# Shaping a nanobody against a bacterial cyclase

Here is the target, a cyclase from the Terrabacteria group, or possibly one domain of it: MSYVVFRAKVADYDTWKQVFDEDATDRKSGGSEGGQLFRDASDPNLVFILFKWDLDKAREYGQSQHLQKKMQEAGVTEAPDIFFMEEVGQLSS

And here is the starting nanobody: QVQLQESGGGLVQAGGSLRLSCAASGRTDDIKRMGWFRKAPGKEREFVAAIIRSIDFAYYADSVKGRFAFSRDNAKNTVYLQMNSLKPEDTAVYYCVATTFETDGDYSPRLEKYWGQGTQVTVSS

Co-folded model of the target and the binder:
Amino acid sequence: MSYVVFRAKVADYDTWKQVFDEDATDRKSGGSEGGQLFRDASDPNLVFILFKWDLDKAREYGQSQHLQKKMQEAGVTEAPDIFFMEEVGQLSS
Amino acid sequence: QVQLQESGGGLVQAGGSLRLSCAASGRTDDIKRMGWFRKAPGKEREFVAAIIRSIDFAYYADSVKGRFAFSRDNAKNTVYLQMNSLKPEDTAVYYCVATTFETDGDYSPRLEKYWGQGTQVTVSS
């Protein structure tokens, strides 16, 4: 299974979340199968997402002008961290 | 262990251009993002532009988009910032910054940031 980790600083979480949610249809069309959204426990404007996504499709989406426009609109303030990953196991504790 | 060396700063009239360079040395394969921040007097440090290596993509701050262009020479581990249509508001010390993903000898992975010494850009009106 393949996954994408996205970690970004945003100017305002609520503003970012609204734009992020509006992008859901485009992410699905780009191959995203959803994921989990987290906020840093100490910095409410640091977001972390674990997406389930085919890596070839995710790379194509990540290189699109659409994504850059959406990140700017959403108030992503710096270049995010984006990692392409495969699940190698699950932990019971 | 990444070292960064900037060059290309200077004094320029408004509307002019400058090109900044940053060469990386050391463990450069660990670099995941590389780019530029700037610090103007009385302001907090501000993101300018960076390349995200995993997707080969340059991301720009709104304030410089369309005026600044990011480029790189991977063979030399060097990034460039072409700054056009410069304004007095662009006056700052520009820092090259690299973000790495490192594992030390006890397998404790961490993201690290490395900063250059900075290069002064001054835009006169």

The site on the target has a helical side, from R59 to Q72, a loop from V76 to P80, and a strand from D81 to M85. The binder's CDR2 spans all three, while its CDR1 reaches the loop and strand. Numbering is sequential along each chain and follows no antibody scheme.

Every structure and binding outcome here is computed, not measured. Each trial mutates the best design so far, which we call the template.

## CDR2 and the helical side

Trial 1 changes F to M at position 57, in CDR2. The variant's predicted affinity is higher than the template's. The aromatic ring rests against the target's Q63 and Q68, whereas methionine keeps only Q68. A flexible chain may fit this surface more comfortably, though the contacts alone do not explain the gain. M57 joins the template.

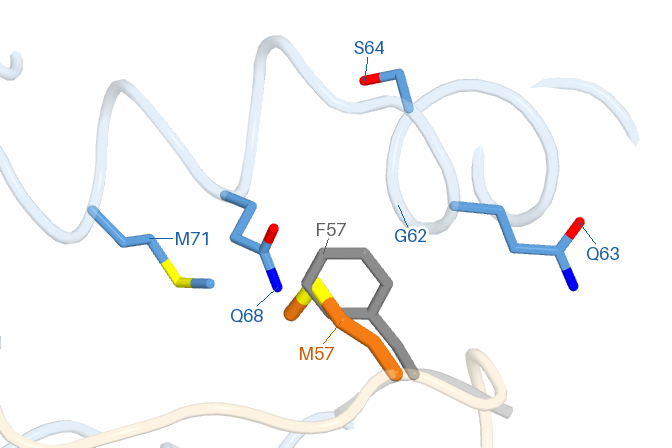
F to M at position 57 near the target's Q63, Q68 and M71, with the old side chain gray, the new one orange and target residues blue. The close-ups each come from a single predicted structure, whose polar contacts are dashed; the text goes by what most predictions agree on, which may be fewer bonds.

Trial 2 makes three CDR2 mutations: I to F at position 52, I to W at 55 and Y to H at 59. The probable result is a severe impairment, and the binder has no reliable placement. In the template, I52 lies against the target's A79, P80 and I82, and I55 against G62 and F84. Y59 hydrogen-bonds to the backbone of target residues M71 and V76. Larger rings could crowd the first two spots, and histidine lacks tyrosine's reach, but we cannot separate these effects.

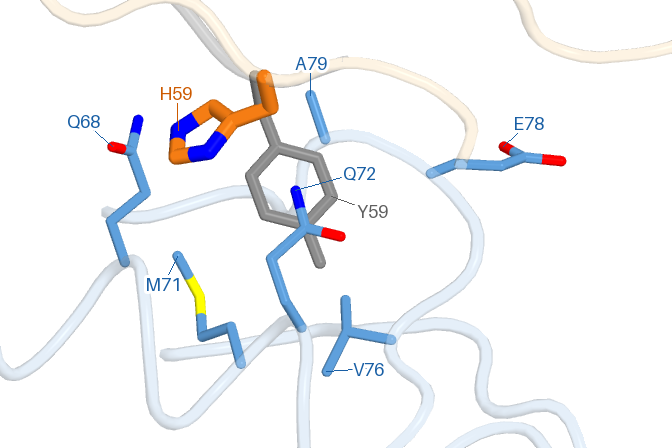
Y to H at position 59, overlaid on the template's pose, near the target's M71, Q72, V76 and E78.

## The target's loop and strand

Trial 3 changes R to Y at position 33 in CDR1, I to T at 55, and L to A at 111 in CDR3. Carrying these, the binder is predicted to bind far more weakly, and its position becomes uncertain. The template's R33 forms a salt bridge with the target's D81, which tyrosine cannot do. Alanine also offers less surface to the target's F83 than L111 does. Any of the three mutations could contribute.

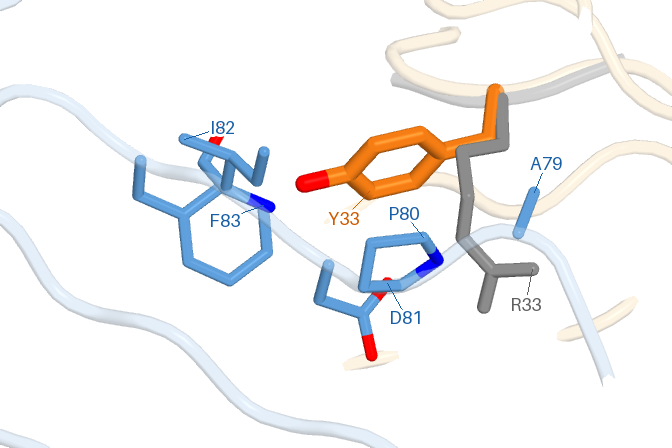
R to Y at position 33, overlaid on the template's pose, beside the target's A79, P80 and D81.

Trial 4 combines R to L at position 33, A to D at 50 in CDR2, and L to Y at 111. Relative to the template, this set is predicted to strongly disfavor complex formation. No dependable arrangement emerges, so we reason from the template. The charge facing the target's D81 disappears again, an acid replaces an alanine that just grazes the target's A79, and a larger ring faces F83.

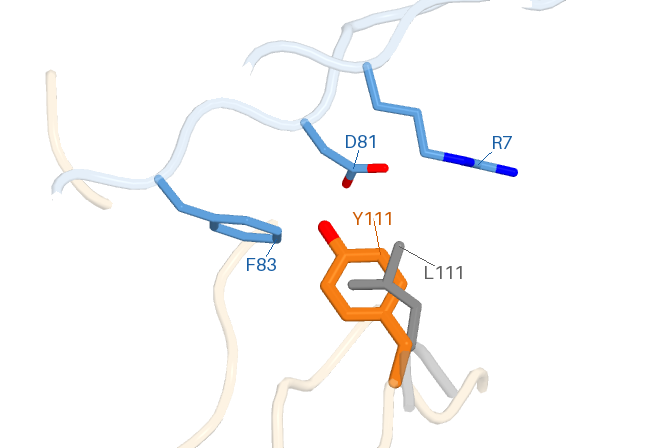
L to Y at position 111, overlaid on the template's pose, near the target's R7, D81 and F83.

Trial 5 changes R to K at position 33, on its own. With this mutation, the modelled complex strengthens. Lysine preserves the salt bridge to the target's D81 and the hydrogen bond to the A79 backbone, and adds packing on P80. Unlike arginine, it does not sit close to the target's positively charged R7, so it plausibly keeps the attraction with less repulsion. The binder's M57 also picks up the target's L67. We keep K33.

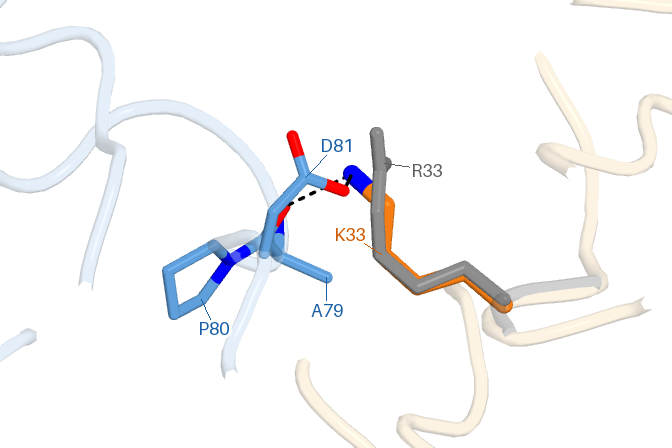
R to K at position 33, with the target's A79, P80 and D81.

## CDR2 and CDR3 on the target's surface

Trial 6 changes I to S at position 55 and M to H at 57. Placed in the template, the pair is predicted to be very unfavorable to binding, and the binder finds no clear seat. The template's I55 covers the target's G62, I82 and F84, while M57 covers L67, Q68 and M71. Both replacements bring polar groups to largely nonpolar surfaces, a possible reason for the loss.

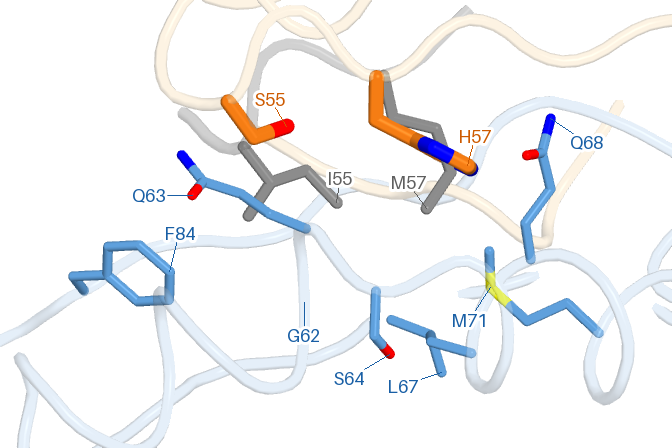
I to S at position 55 and M to H at 57, overlaid on the template's pose, near the target's G62, L67, M71 and F84.

Trial 7 changes K to R at position 113, in CDR3. Predicted affinity is about the same as the template's. Arginine gains a salt bridge with the target's E78 but, like lysine, stays near the positive K9 of the target. A new salt bridge need not pay off, perhaps because charged groups give up water to form it. The template stays.

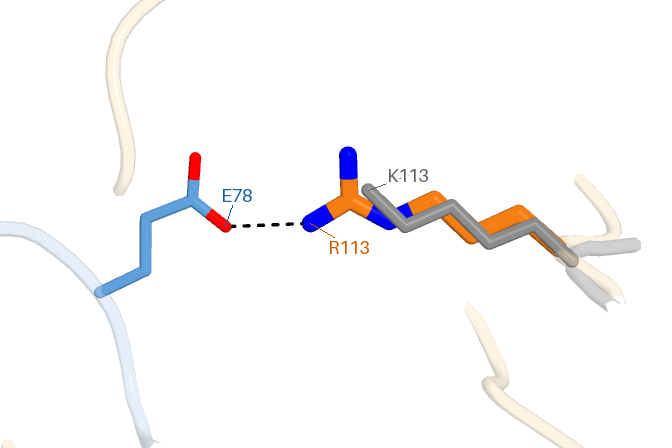
K to R at position 113, with the target's E78.

Trial 8 changes I to R at position 55. The prediction is a major impairment, with no trustworthy placement. Isoleucine lies on the target's G62, I82 and F84, and a long, charged side chain presumably suits that greasy patch poorly.

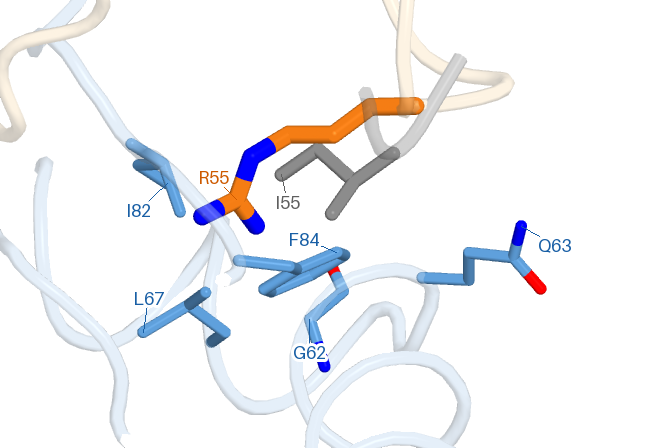
I to R at position 55, overlaid on the template's pose, near the target's G62, I82 and F84.

Trial 9 changes I to Y at position 55. With tyrosine, the binder is much impaired in predicted binding. The ring keeps isoleucine's partners and adds the target's Q63, but look at its neighbors. The binder's S54 loses its hydrogen bond to the target's I82 backbone, and M57 loses L67 and M71. The extra bulk may push the surrounding loop out of place.

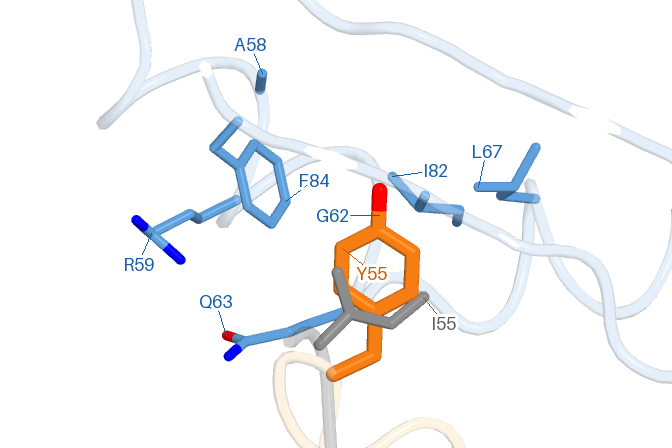
I to Y at position 55, with the target's G62, Q63, L67, I82 and F84.

Trial 10 pairs I to D at position 55 with L to W at 111. Together they are expected to weigh heavily against complex formation, and the binding geometry is unresolved. Aspartate puts a charge where isoleucine meets the target's I82 and F84, and tryptophan adds bulk beside F83. We cannot apportion the blame.

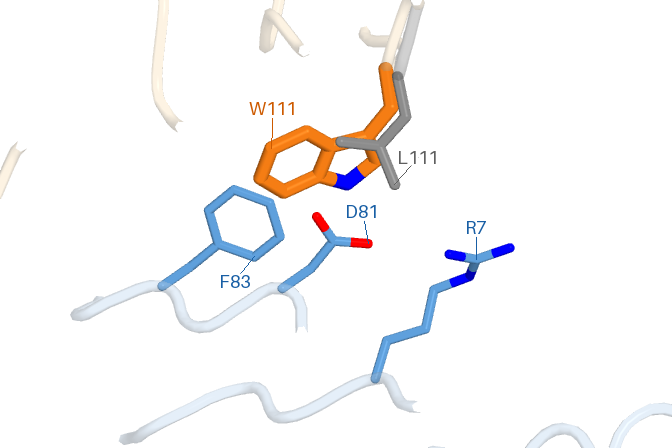
L to W at position 111, overlaid on the template's pose, near the target's R7, D81 and F83.

Trial 11 changes L to F at position 111. The modelled complex holds about as well as before. Phenylalanine rests on the target's F83 just as leucine does, while the binder's F101 loses its own contact there. This may amount to an even trade, and the mutation is not kept.

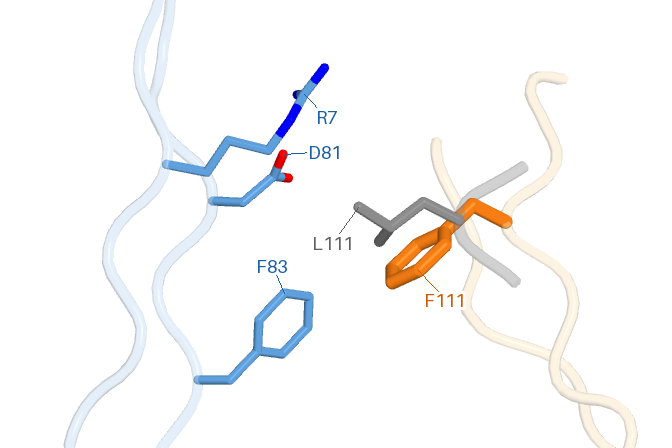
L to F at position 111, with the target's R7, D81 and F83.

Trial 12 changes I to V at position 55 and A to G at 58, also in CDR2. The pair appears inconsequential for predicted binding. Valine, also branched and nonpolar, keeps the target's G62, I82 and F84 and adds Q63. Position 58 hydrogen-bonds to the target's Q68 through its backbone, which glycine can still do. The template is unchanged.

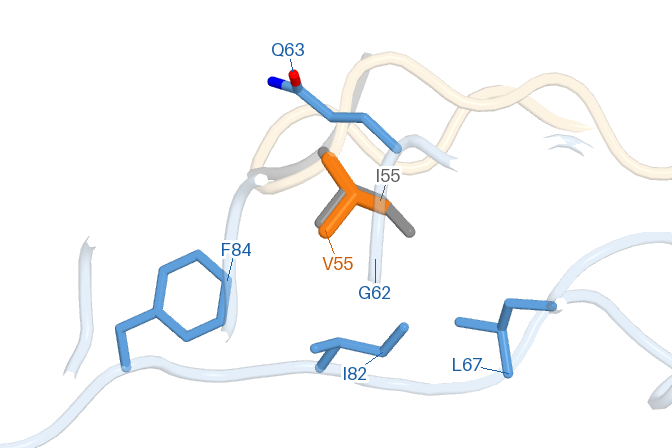
I to V at position 55, with the target's G62, Q63, I82 and F84.

Trial 13 changes K back to R at position 33, Y to A at 59, and T to S at 99 in CDR3. Predicted affinity is far below the template's, and the binder's placement is in doubt. Alanine cannot reproduce Y59's hydrogen bonds or its broad packing, from the target's M71 to A79. That is a likely cost, but the trial also undoes an earlier gain and alters a residue that brushes the target's D81.

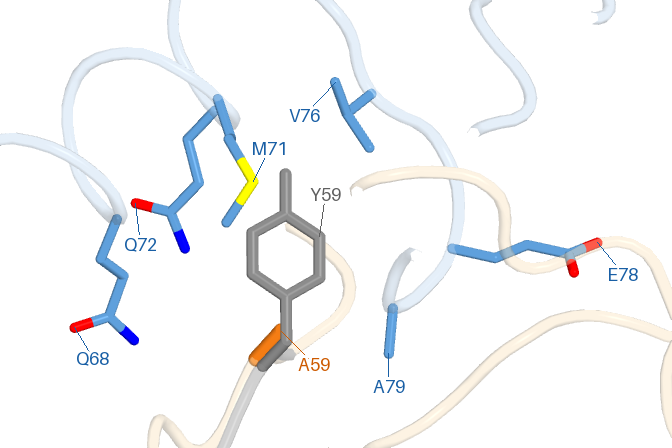
Y to A at position 59, overlaid on the template's pose, near the target's M71, Q72, V76 and A79.

Trial 14 changes I to E at position 55. This is a probable large impairment, again without a settled binding position. Both signs of charge now fare badly here, suggesting that burying a charge against the target's I82 and F84 is costly.

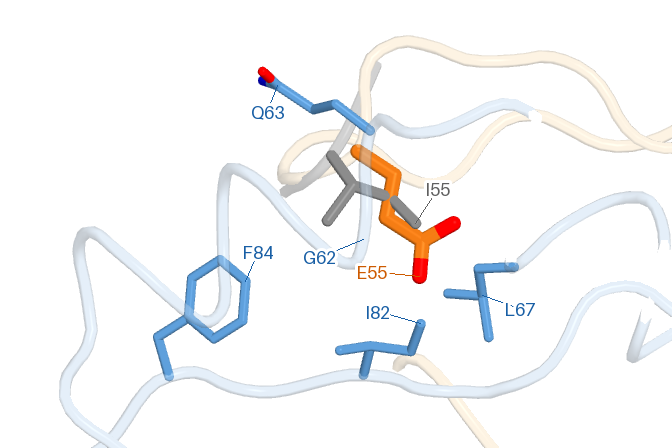
I to E at position 55, overlaid on the template's pose, near the target's G62, I82 and F84.

Trial 15 changes I to T at position 55. The binder is impaired in predicted binding, though less severely than with glutamate. Threonine retains the target's G62, I82 and F84, while the binder's framework residue K65 loses contact with Q72. Threonine is shaped much like valine, so its polar hydroxyl may be the drawback.

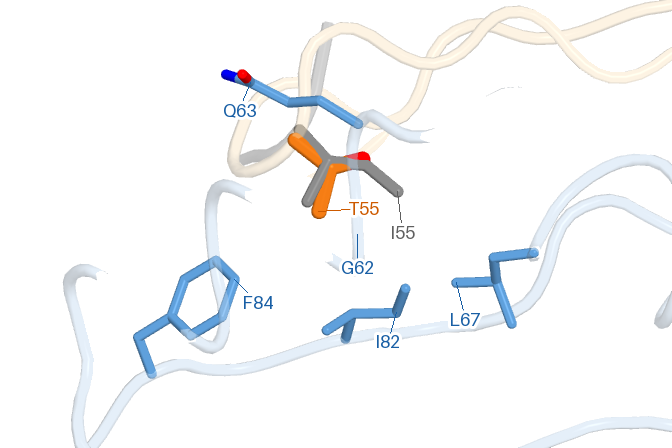
I to T at position 55, with the target's G62, I82 and F84.

## CDR3 and the edges of the site

Trial 16 combines R to V at position 53 in CDR2, T to I at 100 in CDR3, and K to R at 113. Relative to the template, the set is predicted to favor complex formation. R113 pairs with the target's E78, this time without sitting close to K9. The binder's L111 gains the target's D81, while F101 loses F83. Positions 53 and 100 make no lasting target contact before or after. Since R113 alone made little difference, they may help indirectly, perhaps by shaping the loops. All three enter the template.

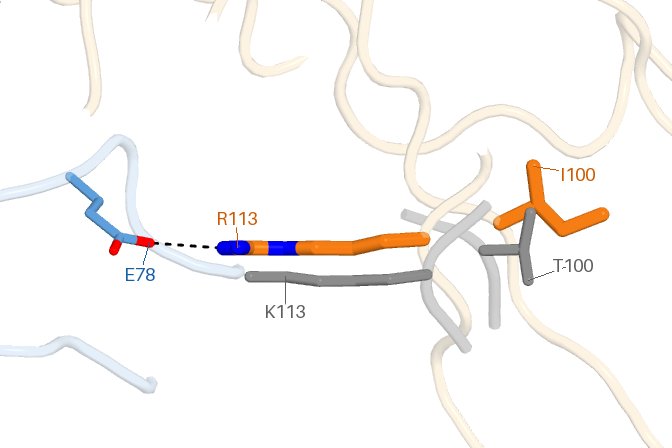
K to R at position 113 and T to I at 100, with the target's E78.

Trial 17 changes A to I at position 58 and L to V at 111. With this pair, the computed complex strengthens. I58 retains the backbone hydrogen bond to the target's Q68, and V111 keeps F83 while releasing D81. The binder's S54 now packs on the target's F84, and F101 on M85, although Y60 loses its backbone bond to Q72. The binder may settle better along the strand, but neither mutation can take the credit alone. Both are kept.

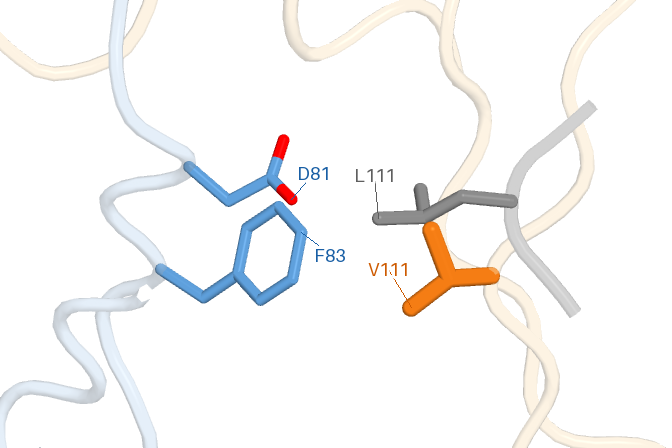
L to V at position 111, with the target's D81 and F83.

## What this target wants

That last template is the best design overall: QVQLQESGGGLVQAGGSLRLSCAASGRTDDIKKMGWFRKAPGKEREFVAAIIVSIDMIYYADSVKGRFAFSRDNAKNTVYLQMNSLKPEDTAVYYCVATIFETDGDYSPRVERYWGQGTQVTVSS

It carries K33, V53, M57, I58, I100, V111 and R113. Its predicted binding is far better than that of the start, and its interface is modelled with confidence.

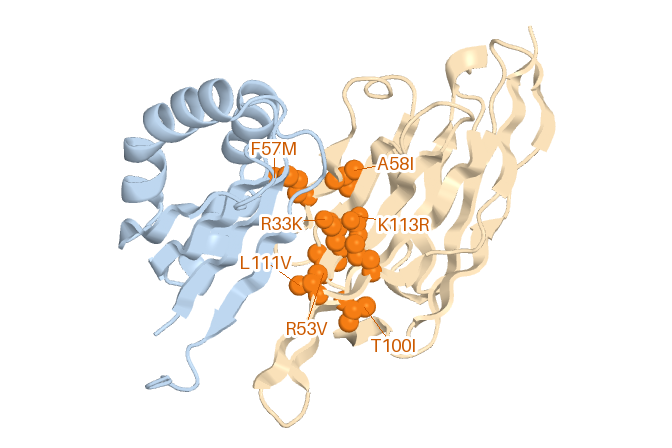
The final complex, with the target pale blue, the binder pale orange and side chains that differ from the start as orange spheres.

The predictions favor a positive charge at binder position 33 facing the target's D81, preferably lysine, which avoids R7. At 55 they favor a compact, branched, nonpolar side chain against the target's G62, I82 and F84. Charges, a hydroxyl or a large ring there all lower predicted binding. At 57, flexible methionine suits the target's L67, Q68 and M71.

The binder's I52 and Y59 anchor it around the target's loop and look worth preserving, although neither is tested alone. Framework residues F37 and F47 add packing on the target's E78. Position 111 appears to accept several nonpolar side chains against F83, with valine in the best design.

Finally, avoid judging a mutation by its own contacts. Tyrosine at 55 gains a partner while its neighbors lose theirs, and the salt bridge from R113 is not among the final design's steady contacts. The predictions favor side chains that fit their own patch and leave the surrounding loop well seated.